A minibinder against a DUF6169 family protein

A glutamate lay on a strand of the target, a DUF6169 family protein from Dyadobacter, with its charge close to a patch of isoleucine and valine side chains. A helical minibinder of 90 residues was modelled across this patch and the neighbouring loops. However reasonable they seem, the structures and binding effects described here were all computed, and none was measured.

Target sequence: MAEIYLYWIDPKTRIYHFHTIHGIEFKIIIVNDRSWFPYNPEFTDVFTFEVSAVPKSRFRDPKIQATITDIVSKRIIVNPEMIITYHCDDADGKARSRNRKFDAWHQLVSQEEIHKYNREVIYQDELFYSSLLIHRDNTRYKRAIEIYYSGDKDVTDKFDLD

Starting binder: MLSYALMALFFLISLRDFMKIFLKSSDHSVETLEELEEINNERHDAKSVDEALDALKRMQEIFREKLRGEPDYDRIERKFERAIKELEKQ

The two are predicted to dock like this:
């Protein structure tokens, strides 16, 4: 078990909070987002998350990654049917979006029980990164991975687009 | 061509922009984020282009009404306009 910071959740906002020894405030929110699973109503427990760190810092602090991983992975350990996705768009600029995608990707740590899958999607010469975290014992594991890698096909067929 | 539908439906408009707003400020109601979350799921489960378009417009209305004044407002509004335009081409 990696050493982590003490964190807590604000019940009013559902935001997770922790402070580092370098005076950085981290906030994490996890919300229901079924974007990768359109038209698959059996997948109700699909979530994504976002992280805020103020002030920004270049200090290497492995406890940060360990703490965020603990927050995210405990949601899946408590409920093995939960799936967590993460994706980055590039709407605000390639350099900043690329850096944020890599930072978020590195903060996701797979464990023996929790498997991580990654996708890259190219749209109009923009590269988008996505990750999916899933418990090895998820009862819909195989179907989830199948959907995750073929989701764009399902959306196109459903709407008769292109 | 397949990429247009995918980008319009879930990469142009995502809950992450709204999540960032709520992480920056305690002034916004968590109920607003919950409302956007619900409509976003309806958008992805829509049975037709018209239903998806209606959901997008409903999200845009909530955004315009309750999240006005945010620093990223214009950027997010342009994403809505682009997504709606892409669906209307159908």
């Amino acid at each position: 078990m990696a050493e982590i910071y003490l964190y807590w959740i604000d019940p009013k906002t559902r935001i997770y909070h922790f402070h580092t020894i370098h005076g950085i405030e981290f906030k994490i929110i996890i919300v229901n987002d079924r974007s990768w699973f359109p038209y698959n109503p059996e997948f109700t427990d699909v979530f994504t998350f976002e992280v805020s760190a103020v002030p920004k810092s270049r200090f290497r602090d492995p406890k940060i990654q360990a703490t965020i991983t603990d927050i995210v992975s405990k949601r899946i350990i408590v409920n093995p049917e939960m799936i967590i996705t993460y994706h980055c768009d590039d709407a605000d600029g390639k350099a900043r979006s690329r850096n944020r995608k890599f930072d978020a990707w590195h903060q996701l740590v797979s464990q023996e029980e929790i498997h991580k899958y990654n996708r890259e999607v190219i749209y109009q010469d923009e590269l988008f990164y996505s990750s999916l975290l899933i418990h090895r014992d998820n009862t819909r594991y195989k179907r989830a991975i199948e959907i995750y890698y073929s989701g764009d096909k399902d959306v196109t067929d459903k709407f008769d687009l292109d | 061509m397949l990429s247009y539908a995918l980008m319009a439906l879930f990469f142009l408009i995502s809950l992450r922009d709204f999540m960032k707003i709520f992480l920056k400020s305690s002034d916004h109601s968590v109920e607003t984020l919950e409302e956007l979350e619900e409509i976003n799921n309806e958008r992805h489960d829509a049975k037709s282009v018209d239903e998806a378009l209606d959901a997008l417009k409903r999200m845009q209305e909530i955004f315009r009404e309750k999240l006005r004044g945010e620093p990223d407002y214009d950027r997010i509004e342009r994403k809505f306009e682009r997504a709606i335009k892409e669906l209307e081409k159908q």

In the starting model, binder R16 formed a salt bridge with that glutamate, target E50. Binder L15, M19 and L23, also on the second helix, rested on the target's strands, while the first and third helices met the target loop running from D33 to Y39. Each mutant was made from the baseline, meaning the best design up to that point, and compared with it.

The swap F11->S was predicted to be harmless. On the binder's first helix, the phenylalanine had lain against target W36, H87, V121 and F128, whereas serine only grazed target S35 and L161, and the binder shifted. The contacts did not explain why losing the ring was tolerated. With nothing gained, the baseline stood.

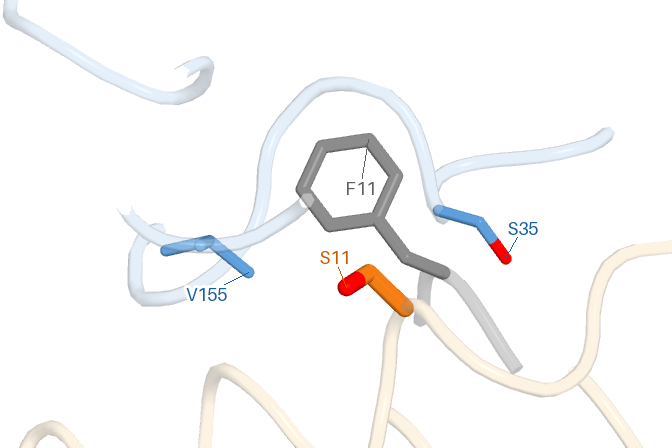
Binder F11->S near target S35 and V155, with the old binder laid onto the new pose, the old side chain gray, the new one orange and target residues blue. Only one of the repeated predictions is pictured each time, with dashes for its possible hydrogen bonds; the discussion ignores those that don't recur across predictions.

The mutant L9->I + L15->N + V30->T was predicted to be harmful and was dropped. Binder L15 had covered target V31 and D33; asparagine instead hydrogen-bonded to the backbone of target N32. Binder position 9 had no lasting contact, and position 30 only faint ones. Lost nonpolar cover over V31 was a plausible cause, though no swap was isolated.

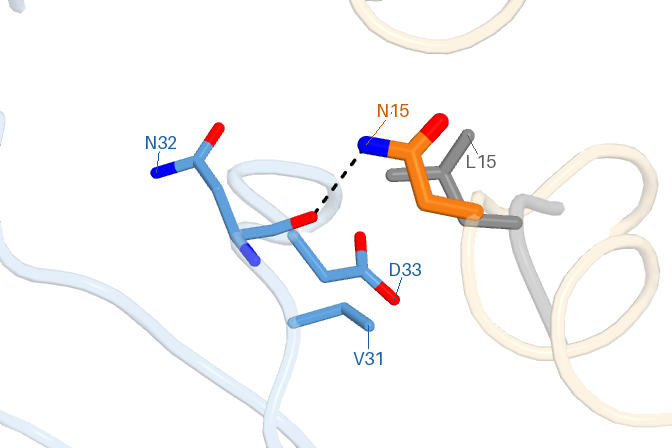
Binder L15->N beside target V31, N32 and D33.

On the third helix, H44->N was predicted to be helpful. Histidine had touched and hydrogen-bonded to target S35, while the smaller asparagine merely skimmed that loop. Binder N40 and R43 gained hydrogen bonds to target D33 and S35 respectively, and binder L33 reached target I29. Removing the ring may have let the helix settle more comfortably. This mutant became the baseline.

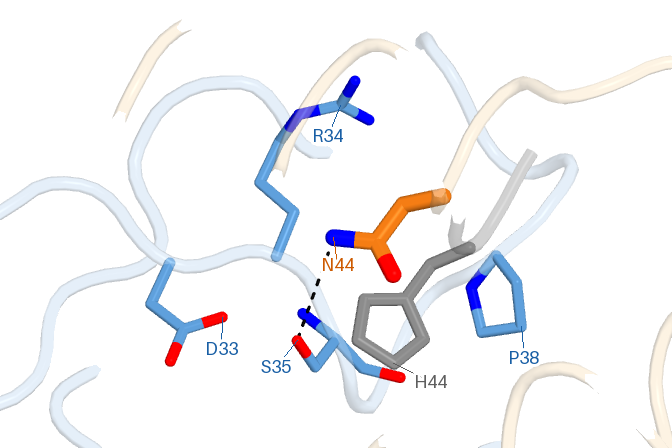
Binder H44->N with target D33, R34, S35 and P38.

E34->D was predicted to be harmless, leaving the baseline unchanged. Either acid on the third helix formed a salt bridge with target R14, suggesting that the pairing tolerated a shorter side chain. Binder E37 lost its own bridge to R14, and binder L33 left target I29 and V31, at no evident cost.

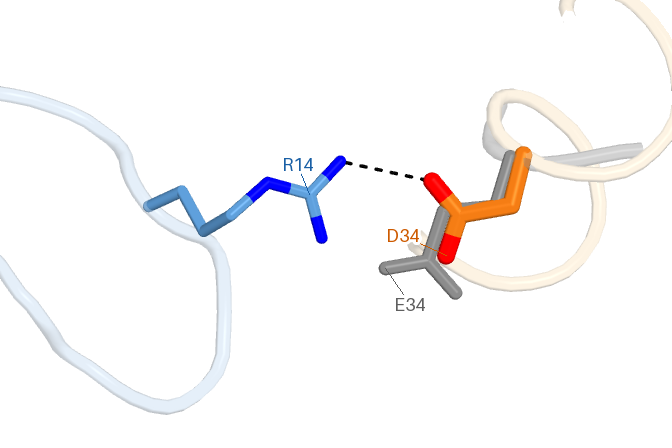
Binder E34->D next to target R14.

Further along that helix, N41->Q was predicted to be harmless. The longer amide kept the hydrogen bond to target N32 and also bonded to and leaned on target R34, while binder L33 lost touch with target I29. The extra reach brought no net advantage, and the swap was not kept.

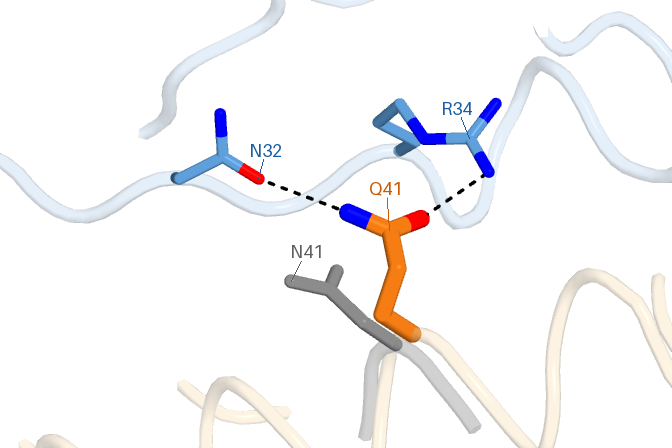
Binder N41->Q with target N32 and R34.

For E86->K, on the fifth helix, the prediction was a harmless change. Glutamate had hydrogen-bonded to target Q124, and lysine only brushed target Y123 and Q124. That bond probably mattered little, as is common where water competes for polar groups. The baseline retained E86.

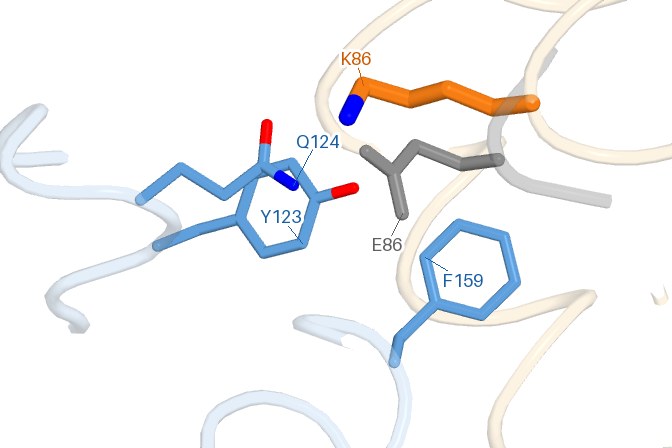
Binder E86->K near target Y123, Q124 and F159.

Together, M7->L + F10->Y + M19->R were predicted to be harmful. Binder M19 had nestled among target I29, V31, T48, F49 and E50. Arginine gained a salt bridge to target D33 but left I29, T48 and F49. The binder shifted, and its positions 7 and 10, both formerly against target W36, lost steady contact. Either the charge on a largely nonpolar patch or the loosened first helix could have been responsible. The mutant was discarded.

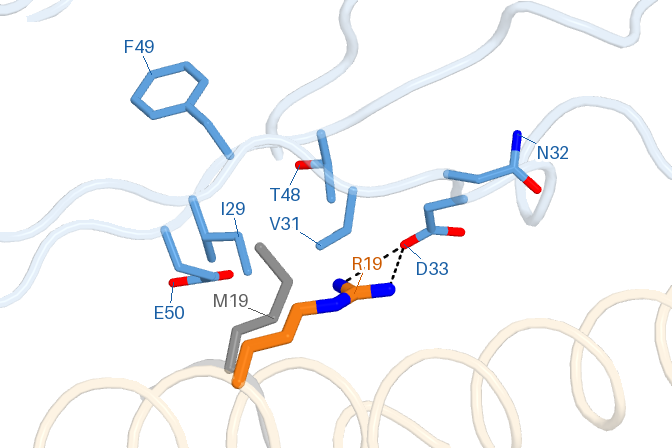
Binder M19->R among target I29, V31, D33, T48, F49 and E50.

The combination M19->R + E37->Q + R82->E was predicted to be harmful and was set aside. Here binder R19 bridged to both target D33 and E50, yet again lacked contact with target I29 and F49. Binder position 37 gave up its salt bridge to target R14 and its bond to the target N32 backbone, and position 82 lost its links to target Q124 and E126. The new salt bridges apparently could not repay these combined losses.

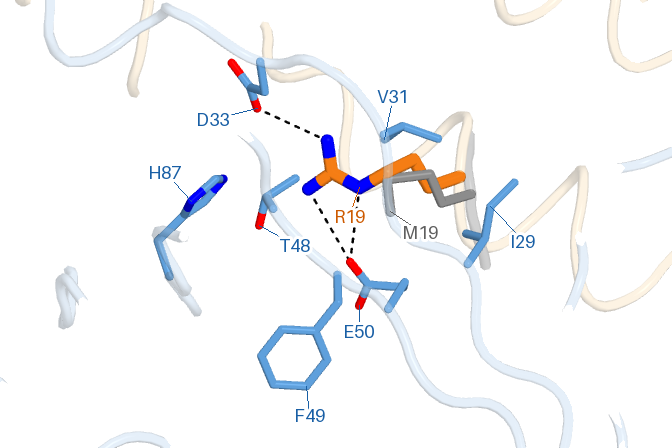
Binder M19->R with target I29, V31, D33, E50 and H87.

S3->G + F11->Y + R16->Y was predicted to be harmful, so the baseline stayed. Binder R16 had paired with target E50 and hydrogen-bonded to target Y86 and the H87 backbone. Tyrosine still bonded to E50, but offered neither the charge nor those other links. Binder position 3 also left target Y39, and position 11 lost steady contact. Since serine had been tolerated at 11, the missing arginine was the likelier cause.

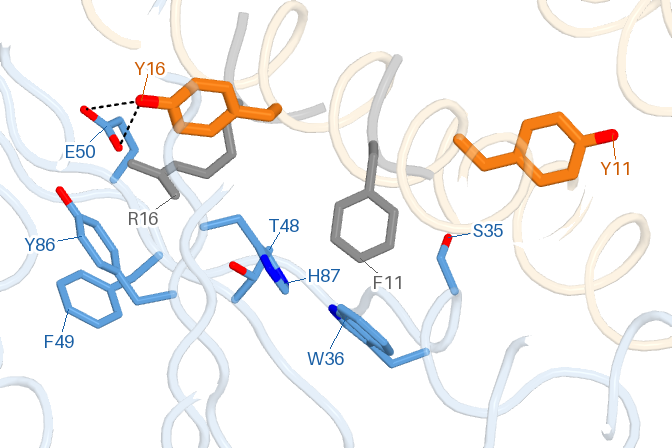
Binder R16->Y and F11->Y with target S35, W36, E50, Y86 and H87.

The mutant Y4->E + L15->M + E34->D was predicted to be helpful. Binder position 4 moved from target D154 and K158 to target Y123, and nearby binder M7 and L9 found new aromatic partners. Methionine at 15 preserved the contact with target V31 and D33, and aspartate at 34 preserved the bridge to target R14. Because E34->D alone had made little difference, the gain probably involved the rearranged first-helix contacts or the flexible methionine. All three swaps entered the baseline.

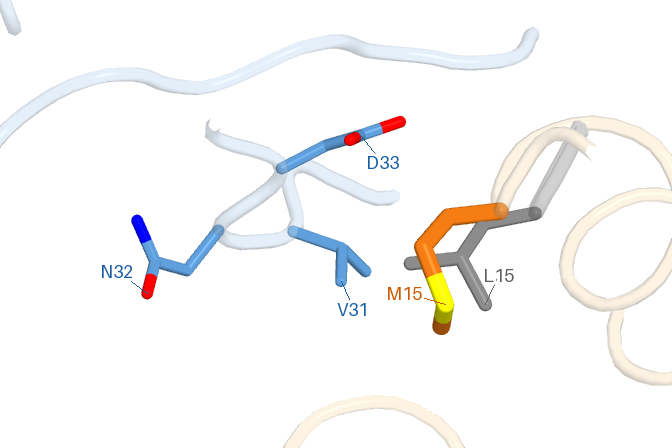
Binder L15->M beside target V31, N32 and D33.

K20->Y + L23->N + Q90->T was predicted to be harmful and was not kept. Binder L23 had spanned target I15, K27, I29, E50, V51 and S52. Asparagine hydrogen-bonded to the target backbone but lost I15 and V51, and binder F22 came away from target I15 and I29. Binder position 20 still touched E50, and position 90 had hardly been involved, so thinner hydrophobic contact seemed the best explanation.

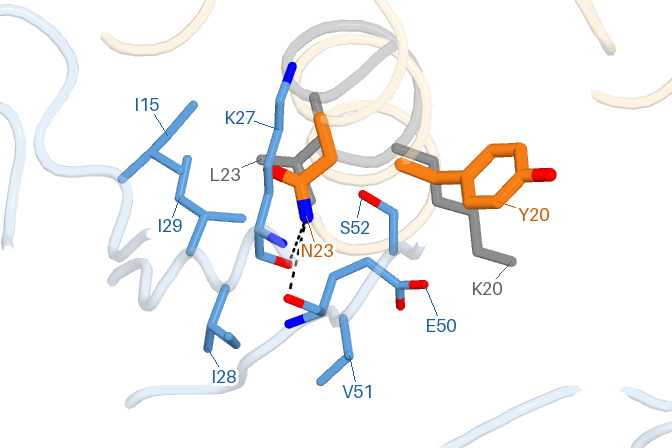
Binder L23->N and K20->Y against target I15, K27, I29, E50, V51 and S52.

The set M7->K + F11->L + H28->F was predicted to be helpful. The pose shifted, and binder position 7 left target Y123 and F128 to lie along target W36, hydrogen-bonding to the backbone of target I147, Y148 and S150. Lysine plausibly suited the exposed carbonyls at that helix end, despite the like charge of target R119 nearby, which binder E4 now paired with. Binder L11 kept to target W36 and H87 while releasing V121 and F128, and binder position 28 stayed out of steady contact. The swaps were not separated, and all joined the baseline.

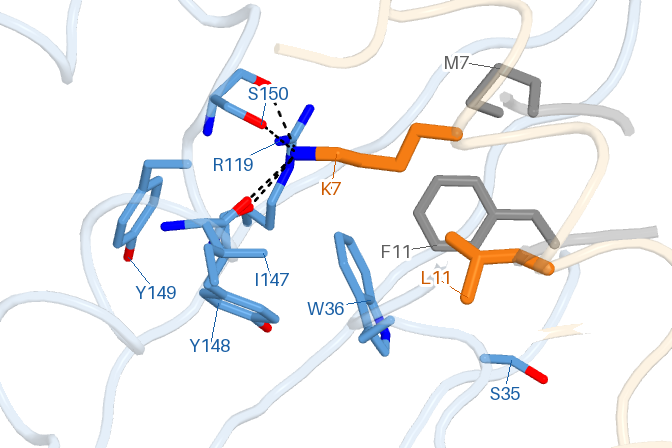
Binder M7->K and F11->L with target W36, R119, I147, Y148 and S150, the old binder laid onto the new pose.

In combination, F10->N + L23->Q + V30->L were predicted to be harmful. Glutamine at binder position 23 bonded to the target backbone, much as asparagine had, but no longer rested on target I15, V51 or S52. Binder position 10 traded ring contact with target P38 and Y39 for a bond to the target S35 backbone, while binder L30 touched target R14 as well as T13. Either lost hydrophobic side chain might have mattered, and the baseline held.

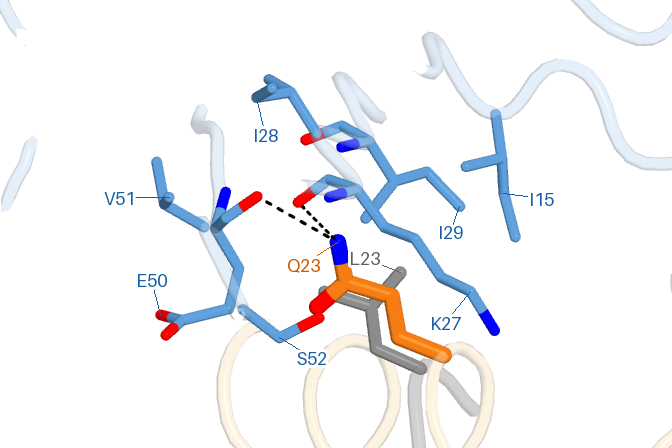
Binder L23->Q facing target I15, K27, I29, E50, V51 and S52.

M1->L + L23->F + L33->Q was predicted to be very harmful and was rejected. Phenylalanine kept all of leucine's partners and added target I28. Binder position 1 moved from target S150 to Y39, and binder Q33 settled on target V31. Elsewhere, binder E4 lost its bridge to target R119, and binder S14 its bond to target H87. The bulkier ring may have disturbed the fit, but the contacts did not clearly explain so large a penalty.

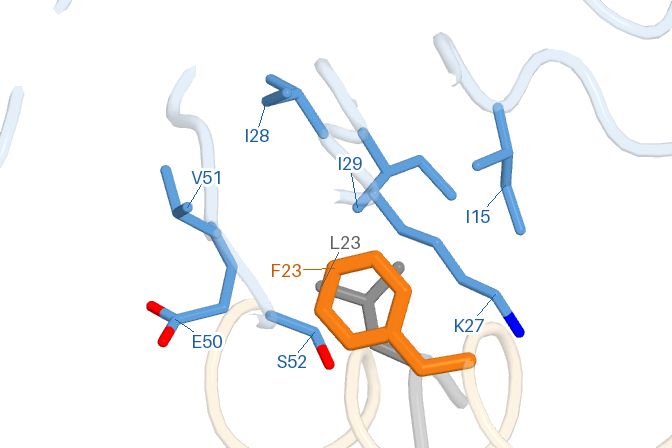
Binder L23->F among target I15, K27, I28, I29, E50 and S52.

The mutant F22->W + E37->A + N41->D was predicted to be strongly harmful. Tryptophan at binder position 22 kept target I29 but exchanged target I15 for T13. Alanine at 37 abandoned target V31 and N32, and aspartate at 41 gained a salt bridge to target R34 while losing its bond to N32. A weakened hold around N32 may have compounded an oversized ring. None of these swaps was retained.

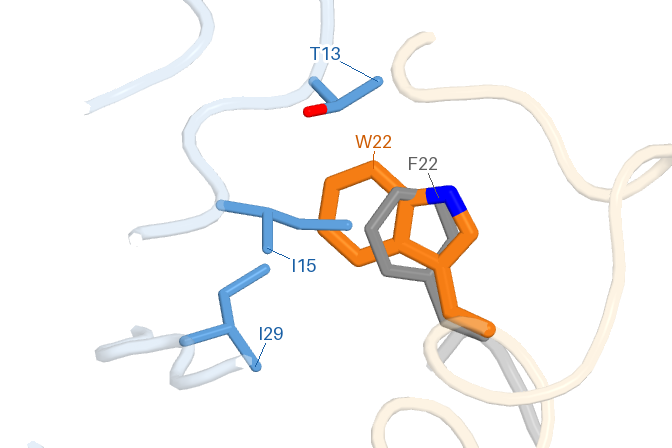
Binder F22->W near target T13, I15 and I29.

The best design overall carried Y4->E + M7->K + F11->L + L15->M + H28->F + E34->D + H44->N. It was predicted to be far better than the start, with a confidently modelled interface.

Final binder: MLSEALKALFLLISMRDFMKIFLKSSDFSVETLDELEEINNERNDAKSVDEALDALKRMQEIFREKLRGEPDYDRIERKFERAIKELEKQ

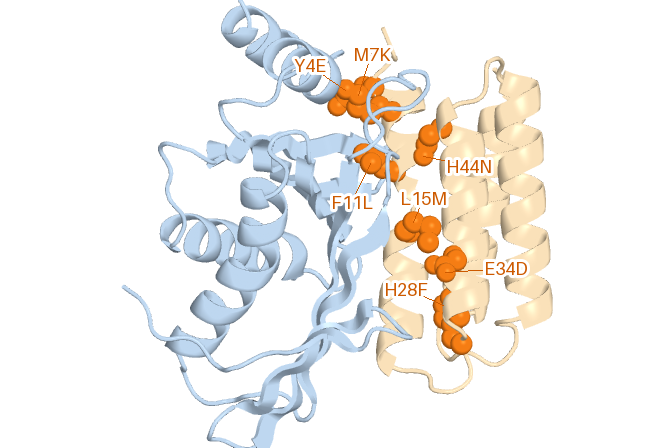
The whole final complex, with the target pale blue, the binder pale orange and side chains that differ from the start as orange spheres.

Against this target, the predictions favored a second helix that laid nonpolar M15, M19, F22 and L23 over target I15, I29 and V31, with binder R16 paired to target E50. Along the third helix they favored an acid at 34 facing target R14, glutamate at 37 and an amide at 41 facing target N32, and asparagine over histidine at 44, the only gain traced to a single swap. On the first helix, the preferred arrangement had E4 beside target R119, K7 reaching the backbone around target Y148, and F10 against target P38 and Y39; position 11 did not require a ring. The choices to avoid, all inferred from combined swaps, were arginine at 19, asparagine at 15, amides or phenylalanine at 23, tyrosine at 16, and loss of the bonds to target N32. On the strands, the predictions repeatedly preferred well-fitted hydrophobic side chains to replacements that offered extra polar bonds.